Substitutions in an antibody Fv designed against the KorC repressor

The target is the KorC repressor protein from Halopseudomonas xinjiangensis: MEIPPPYTPKQAYVPTVSLLPYDGGWQAPDREAVRAVLTKAKLDPRLASDFLGVSRKEVNRWTTGEGDVPFACWALLCWRAGVGFTEVWW

The starting Fv, with its heavy and light chains each numbered sequentially, is: VH: EVQLVQSGPEVKKPGASIKVSCRASGYTFTDYATTWVRQAPGQGLEWMGWISLSIFARNSAQKFQGRVTMTTDTSTSTAYMEVRSLRSDDTAVYYCARMAVRALWANEKVYWGQGTLVTVSS VL: DIVMTQSPLSLPVTLGQPASISCRSSRGPRSRFGKIYVNWFQQRPGQSPRRLIHNVSNRDSGVPDRFSGSGSRTDFTLKISRVEAEDVGVYYCMQVLNFTLTFGQGTKVEIK

A model of the two together, with the target as the first chain:
Amino acid sequence: MEIPPPYTPKQAYVPTVSLLPYDGGWQAPDREAVRAVLTKAKLDPRLASDFLGVSRKEVNRWTTGEGDVPFACWALLCWRAGVGFTEVWW
Amino acid sequence: EVQLVQSGPEVKKPGASIKVSCRASGYTFTDYATTWVRQAPGQGLEWMGWISLSIFARNSAQKFQGRVTMTTDTSTSTAYMEVRSLRSDDTAVYYCARMAVRALWANEKVYWGQGTLVTVSS
Amino acid sequence: DIVMTQSPLSLPVTLGQPASISCRSSRGPRSRFGKIYVNWFQQRPGQSPRRLIHNVSNRDSGVPDRFSGSGSRTDFTLKISRVEAEDVGVYYCMQVLNFTLTFGQGTKVEIK
Repeated sequence: MEIPPPYTPKQAYVPTVSLLPYDGGWQAPDREAVRAVLTKAKLDPRLASDFLGVSRKEVNRWTTGEGDVPFACWALLCWRAGVGFTEVWW
Repeated sequence: EVQLVQSGPEVKKPGASIKVSCRASGYTFTDYATTWVRQAPGQGLEWMGWISLSIFARNSAQKFQGRVTMTTDTSTSTAYMEVRSLRSDDTAVYYCARMAVRALWANEKVYWGQGTLVTVSS
Repeated sequence: DIVMTQSPLSLPVTLGQPASISCRSSRGPRSRFGKIYVNWFQQRPGQSPRRLIHNVSNRDSGVPDRFSGSGSRTDFTLKISRVEAEDVGVYYCMQVLNFTLTFGQGTKVEIK
């Protein structure tokens, strides 16, 4: 099992392709965007797993770039963090 | 009372960079997007990009991706737009405009800067 | 990419007469919630642009009621019911879709 490296979040702009509707060209964000949104939402991987109803292992895969965050999870994280145009997603 | 005051006109040589500033006053800078539009002499309006701290996102027209950078300085309520590797066809008046994130969906007024003439000549 | 095509590109008008400017989008501008984000801008000679109409048909504050917008799907229209001397300038349609803004080429309105 690979331990993720320490990461100090930077203020990062979210990729706009990750704010598109799922059927409108959505693309999953990279690990740096995931880490930034988690920091802005005040969620560590344990709290995020509880918030989203997924395993901590899955959240860690997103933060290390070993897997892409699913659209629905990303939408909830953005909503929690106050990121994006809510009208585009709702 | 809302104002957007841009930096003054500049003359540049091909290959140089230009950074246009847009100082905002009369509103909460972080609640709105700043949009950049240019207009070459005798030509129409061309969108370059926008940047918004209210949604932590920015986007630029595909034509400019790779050589345009938009940034902000919240301590001075100033937006910046930098164009690198200037060419003669980058000669234009560059405008900034205040848009709420919801301005494209709502009734909030769009305010414009006075424009900045950038001339690129050999 | 999306293209906004205006017609006509030059529009000589007589004071007091109506004027109509068309704009066609190469791709329908409708968001997933059925909203259409097509705007109209006026640029008087030597001035910064001014938005007249947002979201197809809504006049901005301070815009005279002789200006109206309409349209659906890919075809949009700006109308001036009675042209006044101050209406000289270039008019642009603009579409917002997927965080991208696209202007039409402009229509130059002149008094005949």

All structures and binding outcomes here are predictions, with no experimental affinity measurements behind them.

The first variant combines heavy A57P with heavy W105Y and is a poorer predicted binder than the starting design, which remains the parent sequence. Heavy Ala57 originally grazes target Tyr13, Val14, Thr16 and Leu19, and heavy Trp105 grazes target Glu87 and Val88. The variant cannot be placed reliably on the target, so its contacts offer no explanation.

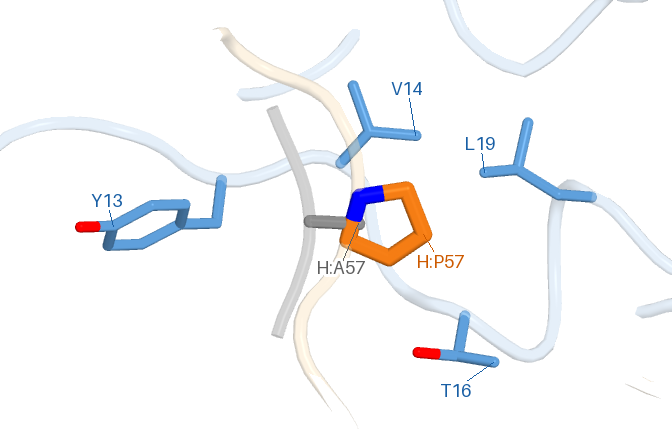
Heavy A57P beside target Tyr13, Val14, Thr16 and Leu19, with the old side chain gray, the new one orange and target residues blue. These views use one predicted model apiece and draw its polar contacts as dashes; only those that persist from model to model count as bonds in the text.

With heavy S54N and heavy L104R, predicted binding is stronger, and both substitutions enter the parent sequence. Heavy Asn54 keeps the serine's marginal contact with target Gly82 and adds one with target Lys40, while heavy position 104 makes no stable contact before or after. The Fv shifts: heavy Arg102 gains a hydrogen bond to the target Gly82 backbone, and heavy Ile55 leaves target Phe85. The benefit may therefore be indirect.

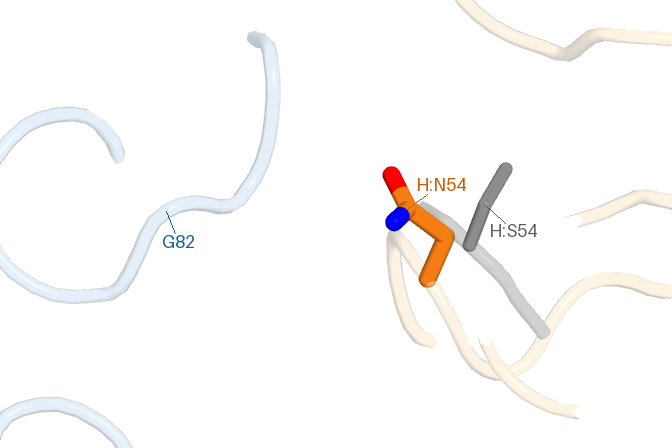
Heavy S54N with target Gly82.

Heavy V101N leaves predicted binding about the same and is not kept. In CDR-H3, the valine forms a backbone hydrogen bond with target Trp89 and lies against target Trp90, whereas the asparagine makes no lasting contact. These interactions appear dispensable in this pose.

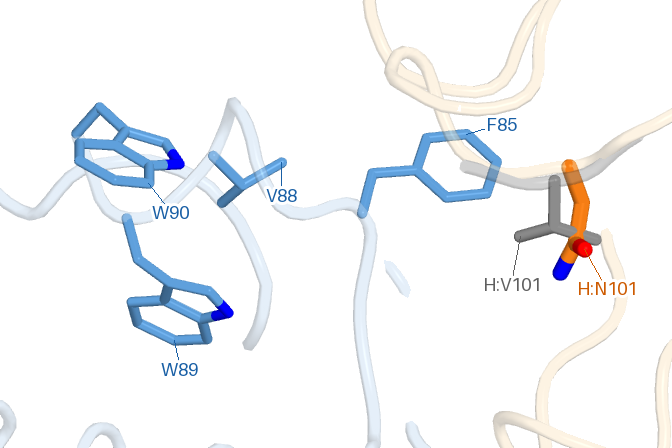
Heavy V101N with target Phe85, Val88, Trp89 and Trp90.

The predicted effect of heavy N54A is neutral, and the parent sequence stands. The asparagine only brushes target Lys40 and Gly82, and alanine still brushes the latter, suggesting that the amide contributes little.

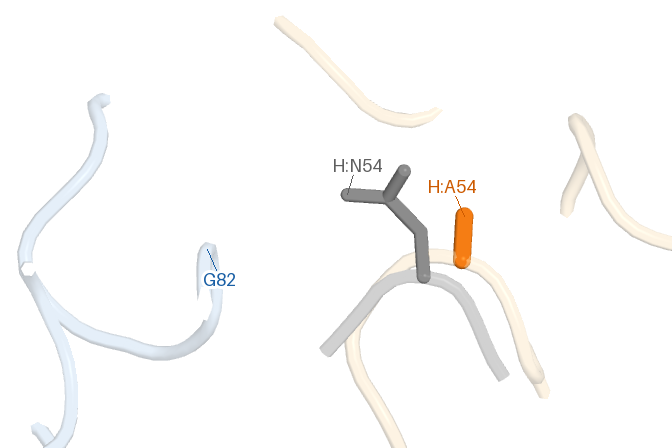
Heavy N54A with target Gly82.

Light F33Y gives a comparable predicted binder and is not adopted. The phenylalanine rests on target Thr86 and Glu87, and tyrosine retains only the Glu87 contact. Neighboring light Arg32 gains a salt bridge with target Asp23, which may offset the lost packing.

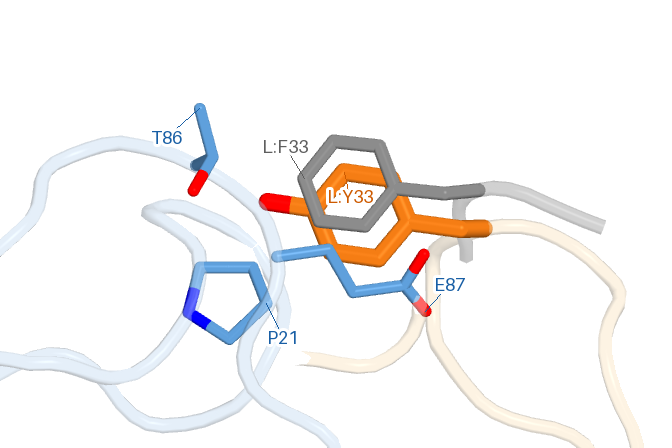
Light F33Y with target Pro21, Thr86 and Glu87.

Heavy F56L makes a better predicted binder and is carried forward. Leucine preserves this CDR-H2 position's backbone hydrogen bond with target Val14 and its packing against target Lys40, and also reaches target Ala36. A branched aliphatic side chain may fit against the helix bearing these last two residues better than a flat ring does. Elsewhere, light Lys35 comes to rest against target Glu87.

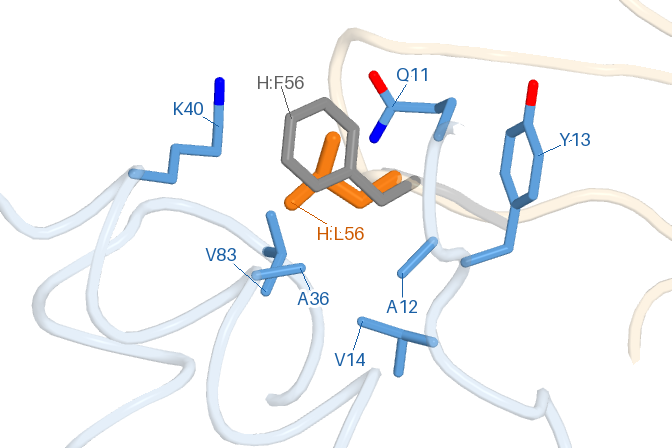
Heavy F56L with target Tyr13, Val14, Ala36, Lys40 and Val83.

Predicted binding is much weaker with heavy W50V, so the tryptophan stays. Its large indole spans target Thr16 and Trp90, while valine makes no persistent contact. The Fv moves, separating heavy Met99 from target Trp89 and light Phe33 from target Thr86. New hydrogen bonds to target Gln11, Thr16 and Gly84 do not compensate, which suggests that the bulk of the ring helps seat the antibody.

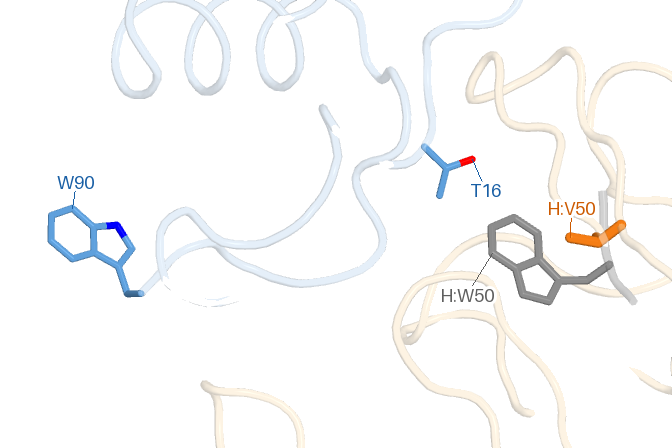
Heavy W50V with target Thr16 and Trp90.

Pairing heavy A57S with light F99I has a strongly negative predicted effect, and the pair is discarded. In the parent sequence, heavy Ala57 lightly touches target Tyr13 and Val14, and light Phe99 in CDR-L3 lies against the helical target residues Thr16 and Leu19. No dependable pose emerges for the variant, and this comparison alone cannot separate the substitutions.

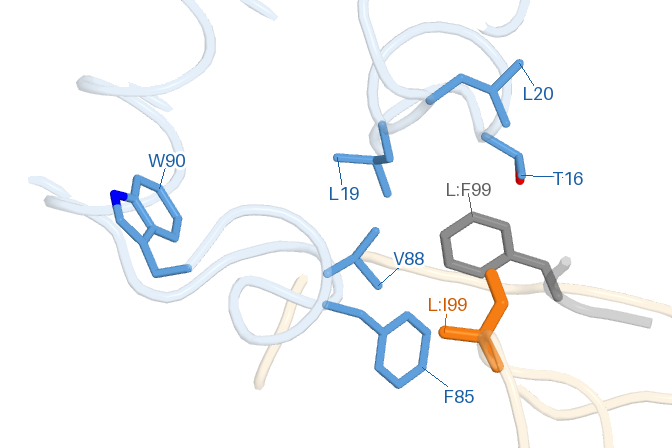
Light F99I with target Thr16, Leu19, Leu20, Phe85, Val88 and Trp90.

The reversion heavy N54S produces no appreciable change in predicted binding, and asparagine is retained. The serine's backbone forms a hydrogen bond to target Lys40, replacing marginal contacts with target Lys40 and Gly82. Because serine, alanine and asparagine perform alike here, the earlier gain from heavy S54N with L104R probably comes from the arginine.

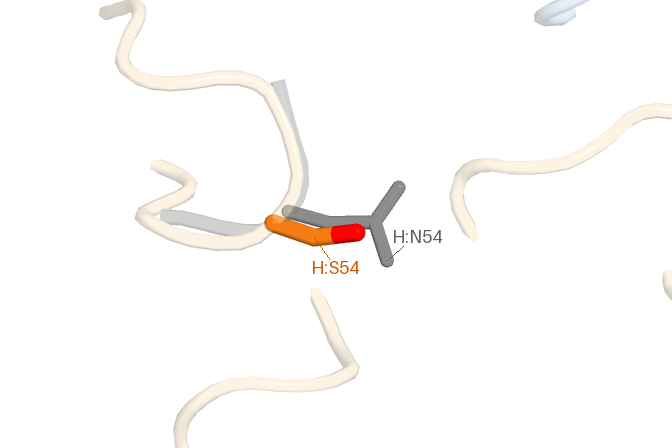
Heavy N54S, with no target residue near enough to be drawn.

The variant carrying heavy N59G and light R32Q is a poorer predicted binder and is dropped. Glycine gives up the asparagine's slight contact with target Thr16, while glutamine lies against target Pro21 as the arginine does. Light Phe99 gains contact with target Val88, but heavy Met99 leaves target Trp89, and light Lys35 loses its packing and salt bridge with target Glu87. These indirect losses may explain the decline, though neither substitution can be singled out.

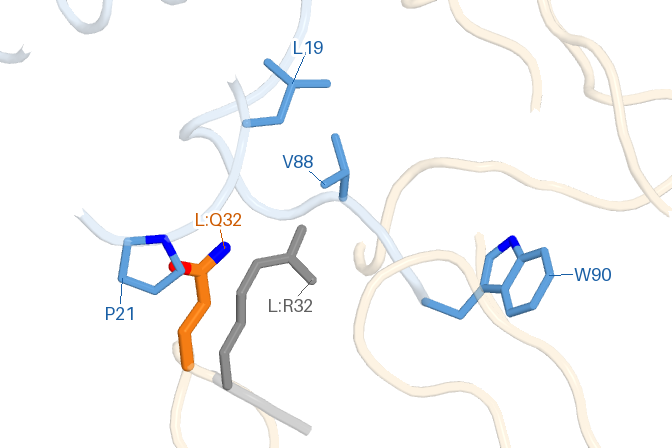
Light R32Q with target Leu19, Pro21, Val88 and Trp90.

On its own, heavy A57S has a positive predicted effect and joins the parent sequence. Where alanine merely skims target Tyr13 and Val14, serine forms a hydrogen bond to the Val14 backbone, adding a polar interaction with little extra bulk. This implicates light F99I in the earlier paired loss: at least alongside heavy Ser57, isoleucine seems unable to replace the aromatic ring.

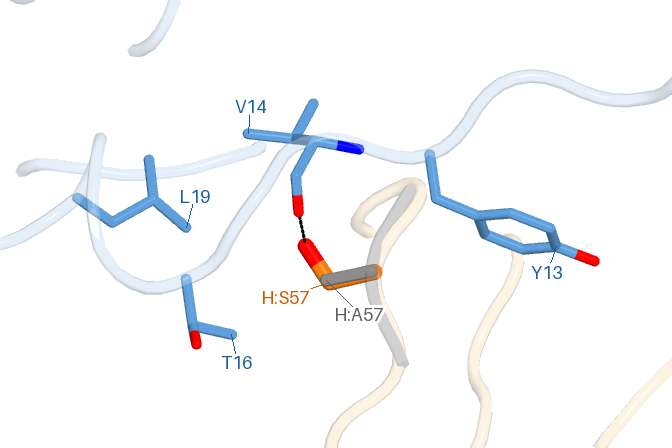
Heavy A57S with target Tyr13, Val14, Thr16 and Leu19.

Heavy L53G yields a far poorer predicted binder and is rejected. The leucine sits against target Gln11 and Tyr13, and the glycine variant has no well-defined binding mode. Glycine removes that packing surface and may also loosen CDR-H2.

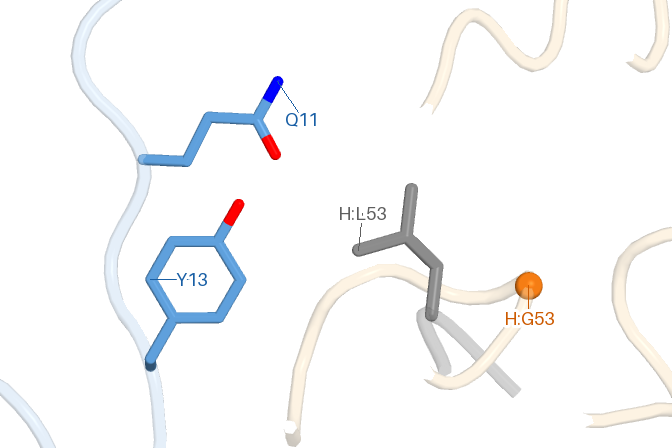
Heavy L53G with target Gln11 and Tyr13.

When heavy R102G accompanies light G34I, predicted binding is stronger, and both are kept. Heavy position 102 trades its hydrogen bond to the target Gly82 backbone for a faint contact with target Thr86. Light position 34, previously disengaged, now packs against target Pro21 and Trp89, whose rings suit a nonpolar side chain, and its backbone forms a hydrogen bond to target Trp90. The pose changes, bringing light Ser31 onto target Pro21 and Asp23, while heavy Met99, Val101 and Ala103 lose contacts with the target's C-terminal segment. CDR-L1 appears to take on more of the interface, although either substitution could drive the gain.

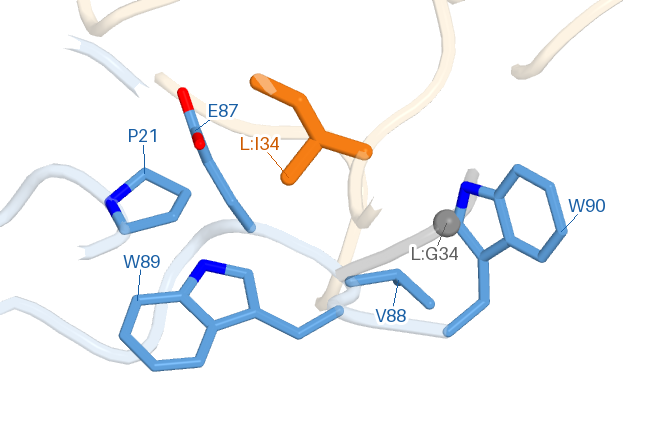
Light G34I with target Pro21, Glu87, Val88, Trp89 and Trp90, the old binder superimposed on the new pose.

For the double reversion heavy R104L and light I34G, the predicted effect is strongly negative, and the parent sequence is unchanged. By this stage heavy Arg104 forms a backbone hydrogen bond with target Thr86 and packs against target Thr86 and Glu87, while light Ile34 engages target Pro21, Trp89 and Trp90. Neither replacement holds a contact. Light Ser31 also loses its packing on target Pro21 and its hydrogen bond to target Asp23. Both reversions plausibly contribute, in unknown shares.

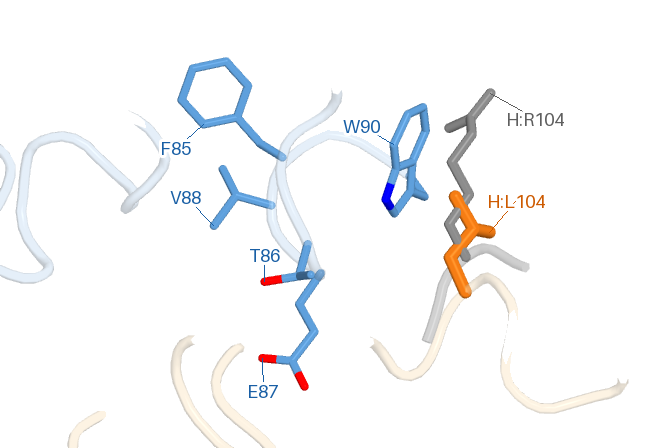
Heavy R104L with target Phe85, Thr86, Glu87, Val88 and Trp90.

Heavy I55L together with heavy W105S gives a better predicted binder, which becomes the parent sequence. Packing at heavy position 55 moves from target Val83 and Thr86 to target Gly84 and Glu87. Heavy Trp105 only skims target Phe85 and Thr86, whereas serine forms hydrogen bonds to target Glu87 through both backbone and hydroxyl. The backbones of heavy Gly102 and Ala103 also bond to that glutamate. A small polar residue may let CDR-H3 close around it, outweighing CDR-H2 contacts lost at target Tyr13, Thr16 and Lys40, but neither substitution is tested alone.

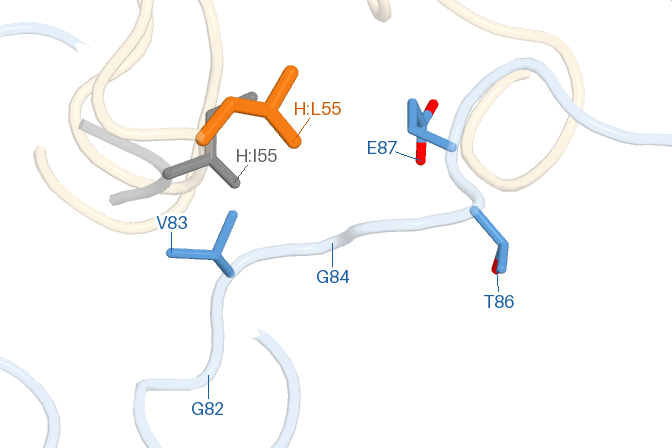
Heavy I55L with target Gly82, Val83, Gly84, Thr86 and Glu87.

Predicted binding is weaker with heavy S57N plus light F99Y, and neither is retained. Heavy Ser57 now touches the target only lightly, while asparagine bonds to target Thr16 and the Val14 backbone and packs against target Leu19. Light Tyr99 keeps the phenylalanine's packing on target Thr16 and Leu19, exchanges target Leu20 and Val88 for Thr86, and bonds to the backbones of target Leu19, Phe85 and Thr86. However, heavy Trp50 leaves target Thr16, and heavy Leu55 leaves target Gly84 and Glu87. The added hydrogen bonds seem to come at the expense of more useful packing.

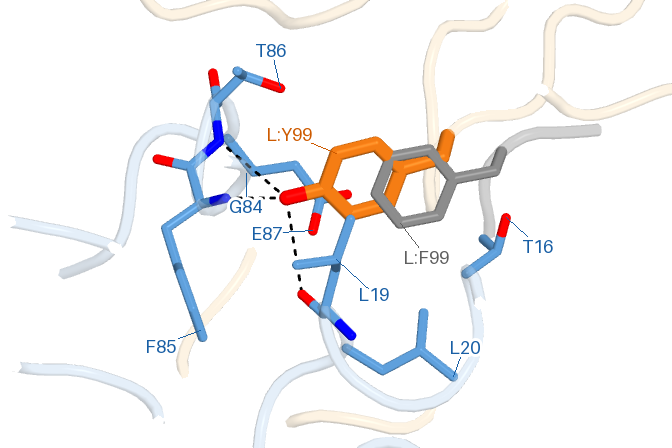
Light F99Y with target Thr16, Leu19, Leu20, Phe85 and Thr86.

Light R30H has essentially no predicted effect and is set aside. Both side chains only graze target Asp23, consistent with a peripheral position where charge matters little.

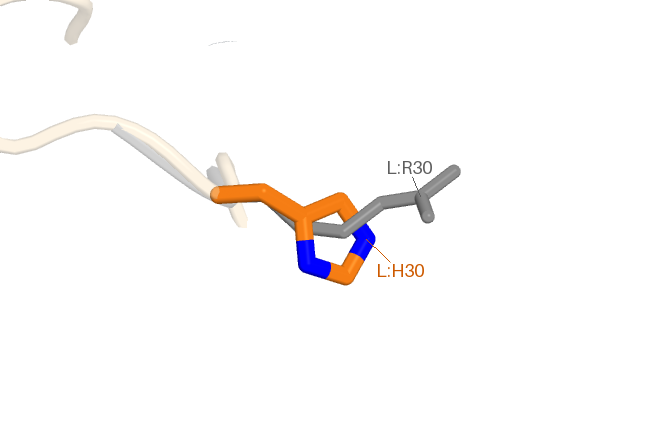
Light R30H, with no target residue within drawing distance.

With heavy S57E, predicted binding is much weaker, so serine remains. Glutamate replaces the serine's light contacts with packing against target Leu19 and a hydrogen bond to the target Gly84 backbone. The Fv shifts, and again heavy Trp50 loses target Thr16 while heavy Leu55 loses target Gly84 and Glu87. The recurrence suggests that larger residues here displace their neighbors, and partly burying a charge may add to the cost.

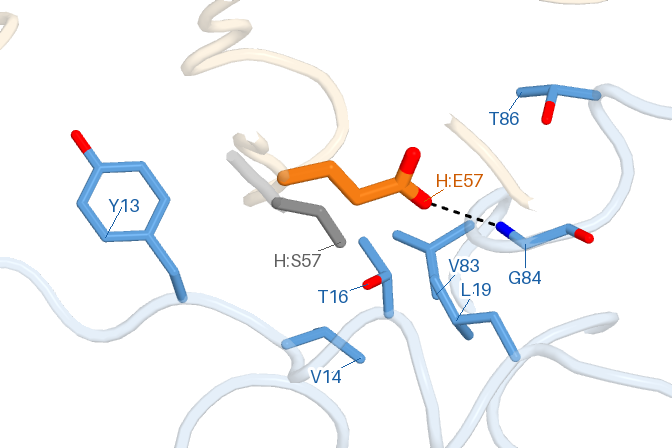
Heavy S57E with target Tyr13, Val14, Thr16, Leu19 and Gly84.

The best design overall carries heavy S54N, I55L, F56L, A57S, R102G, L104R and W105S, together with light G34I. It is a far better predicted binder than the starting design, and its interface is modelled with confidence. Its sequence is: VH: EVQLVQSGPEVKKPGASIKVSCRASGYTFTDYATTWVRQAPGQGLEWMGWISLNLLSRNSAQKFQGRVTMTTDTSTSTAYMEVRSLRSDDTAVYYCARMAVGARSANEKVYWGQGTLVTVSS VL: DIVMTQSPLSLPVTLGQPASISCRSSRGPRSRFIKIYVNWFQQRPGQSPRRLIHNVSNRDSGVPDRFSGSGSRTDFTLKISRVEAEDVGVYYCMQVLNFTLTFGQGTKVEIK

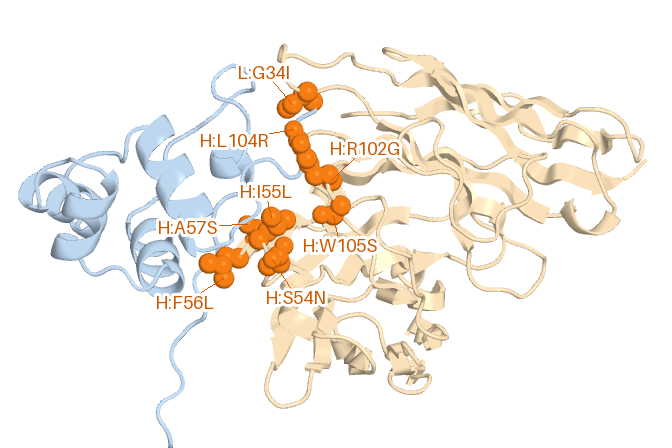
The final complex, with the target pale blue, the binder pale orange and side chains that differ from the start shown as orange spheres.

The predictions favor a binder that covers the target's Gln11 to Pro21 stretch largely with hydrophobic side chains. Aromatic residues are preferred at heavy Trp50, against target Thr16, and at light Phe99, against target Thr16, Leu19, Leu20 and Val88. Aliphatic residues suit heavy Leu53, against target Gln11, and heavy Leu56, which lies among target Val14, Lys40 and Val83 and bonds to the Val14 backbone. Heavy position 57 does best with a small polar serine.

At the target's C-terminal end, the favored arrangement surrounds target Glu87 with backbone hydrogen bonds from heavy Gly102 through Ser105, the hydroxyl of that serine, and packing from heavy Leu55. The long side chain of heavy Arg104 reaches the backbones of target Trp89 and Trp90. CDR-L1 engages target Asp23 and Trp90, with nonpolar light Ile34 on target Pro21. Much of the support for this arrangement comes from paired substitutions.

Heavy positions 54 and 101 and light positions 30 and 33 tolerate the substitutions tried, at least in the poses where they are tested. The predictions disfavor shrinking heavy Trp50 or Leu53, placing a long charged residue at heavy position 57 and, less certainly, replacing light Phe99 or adding hydrogen bonds at the cost of established packing.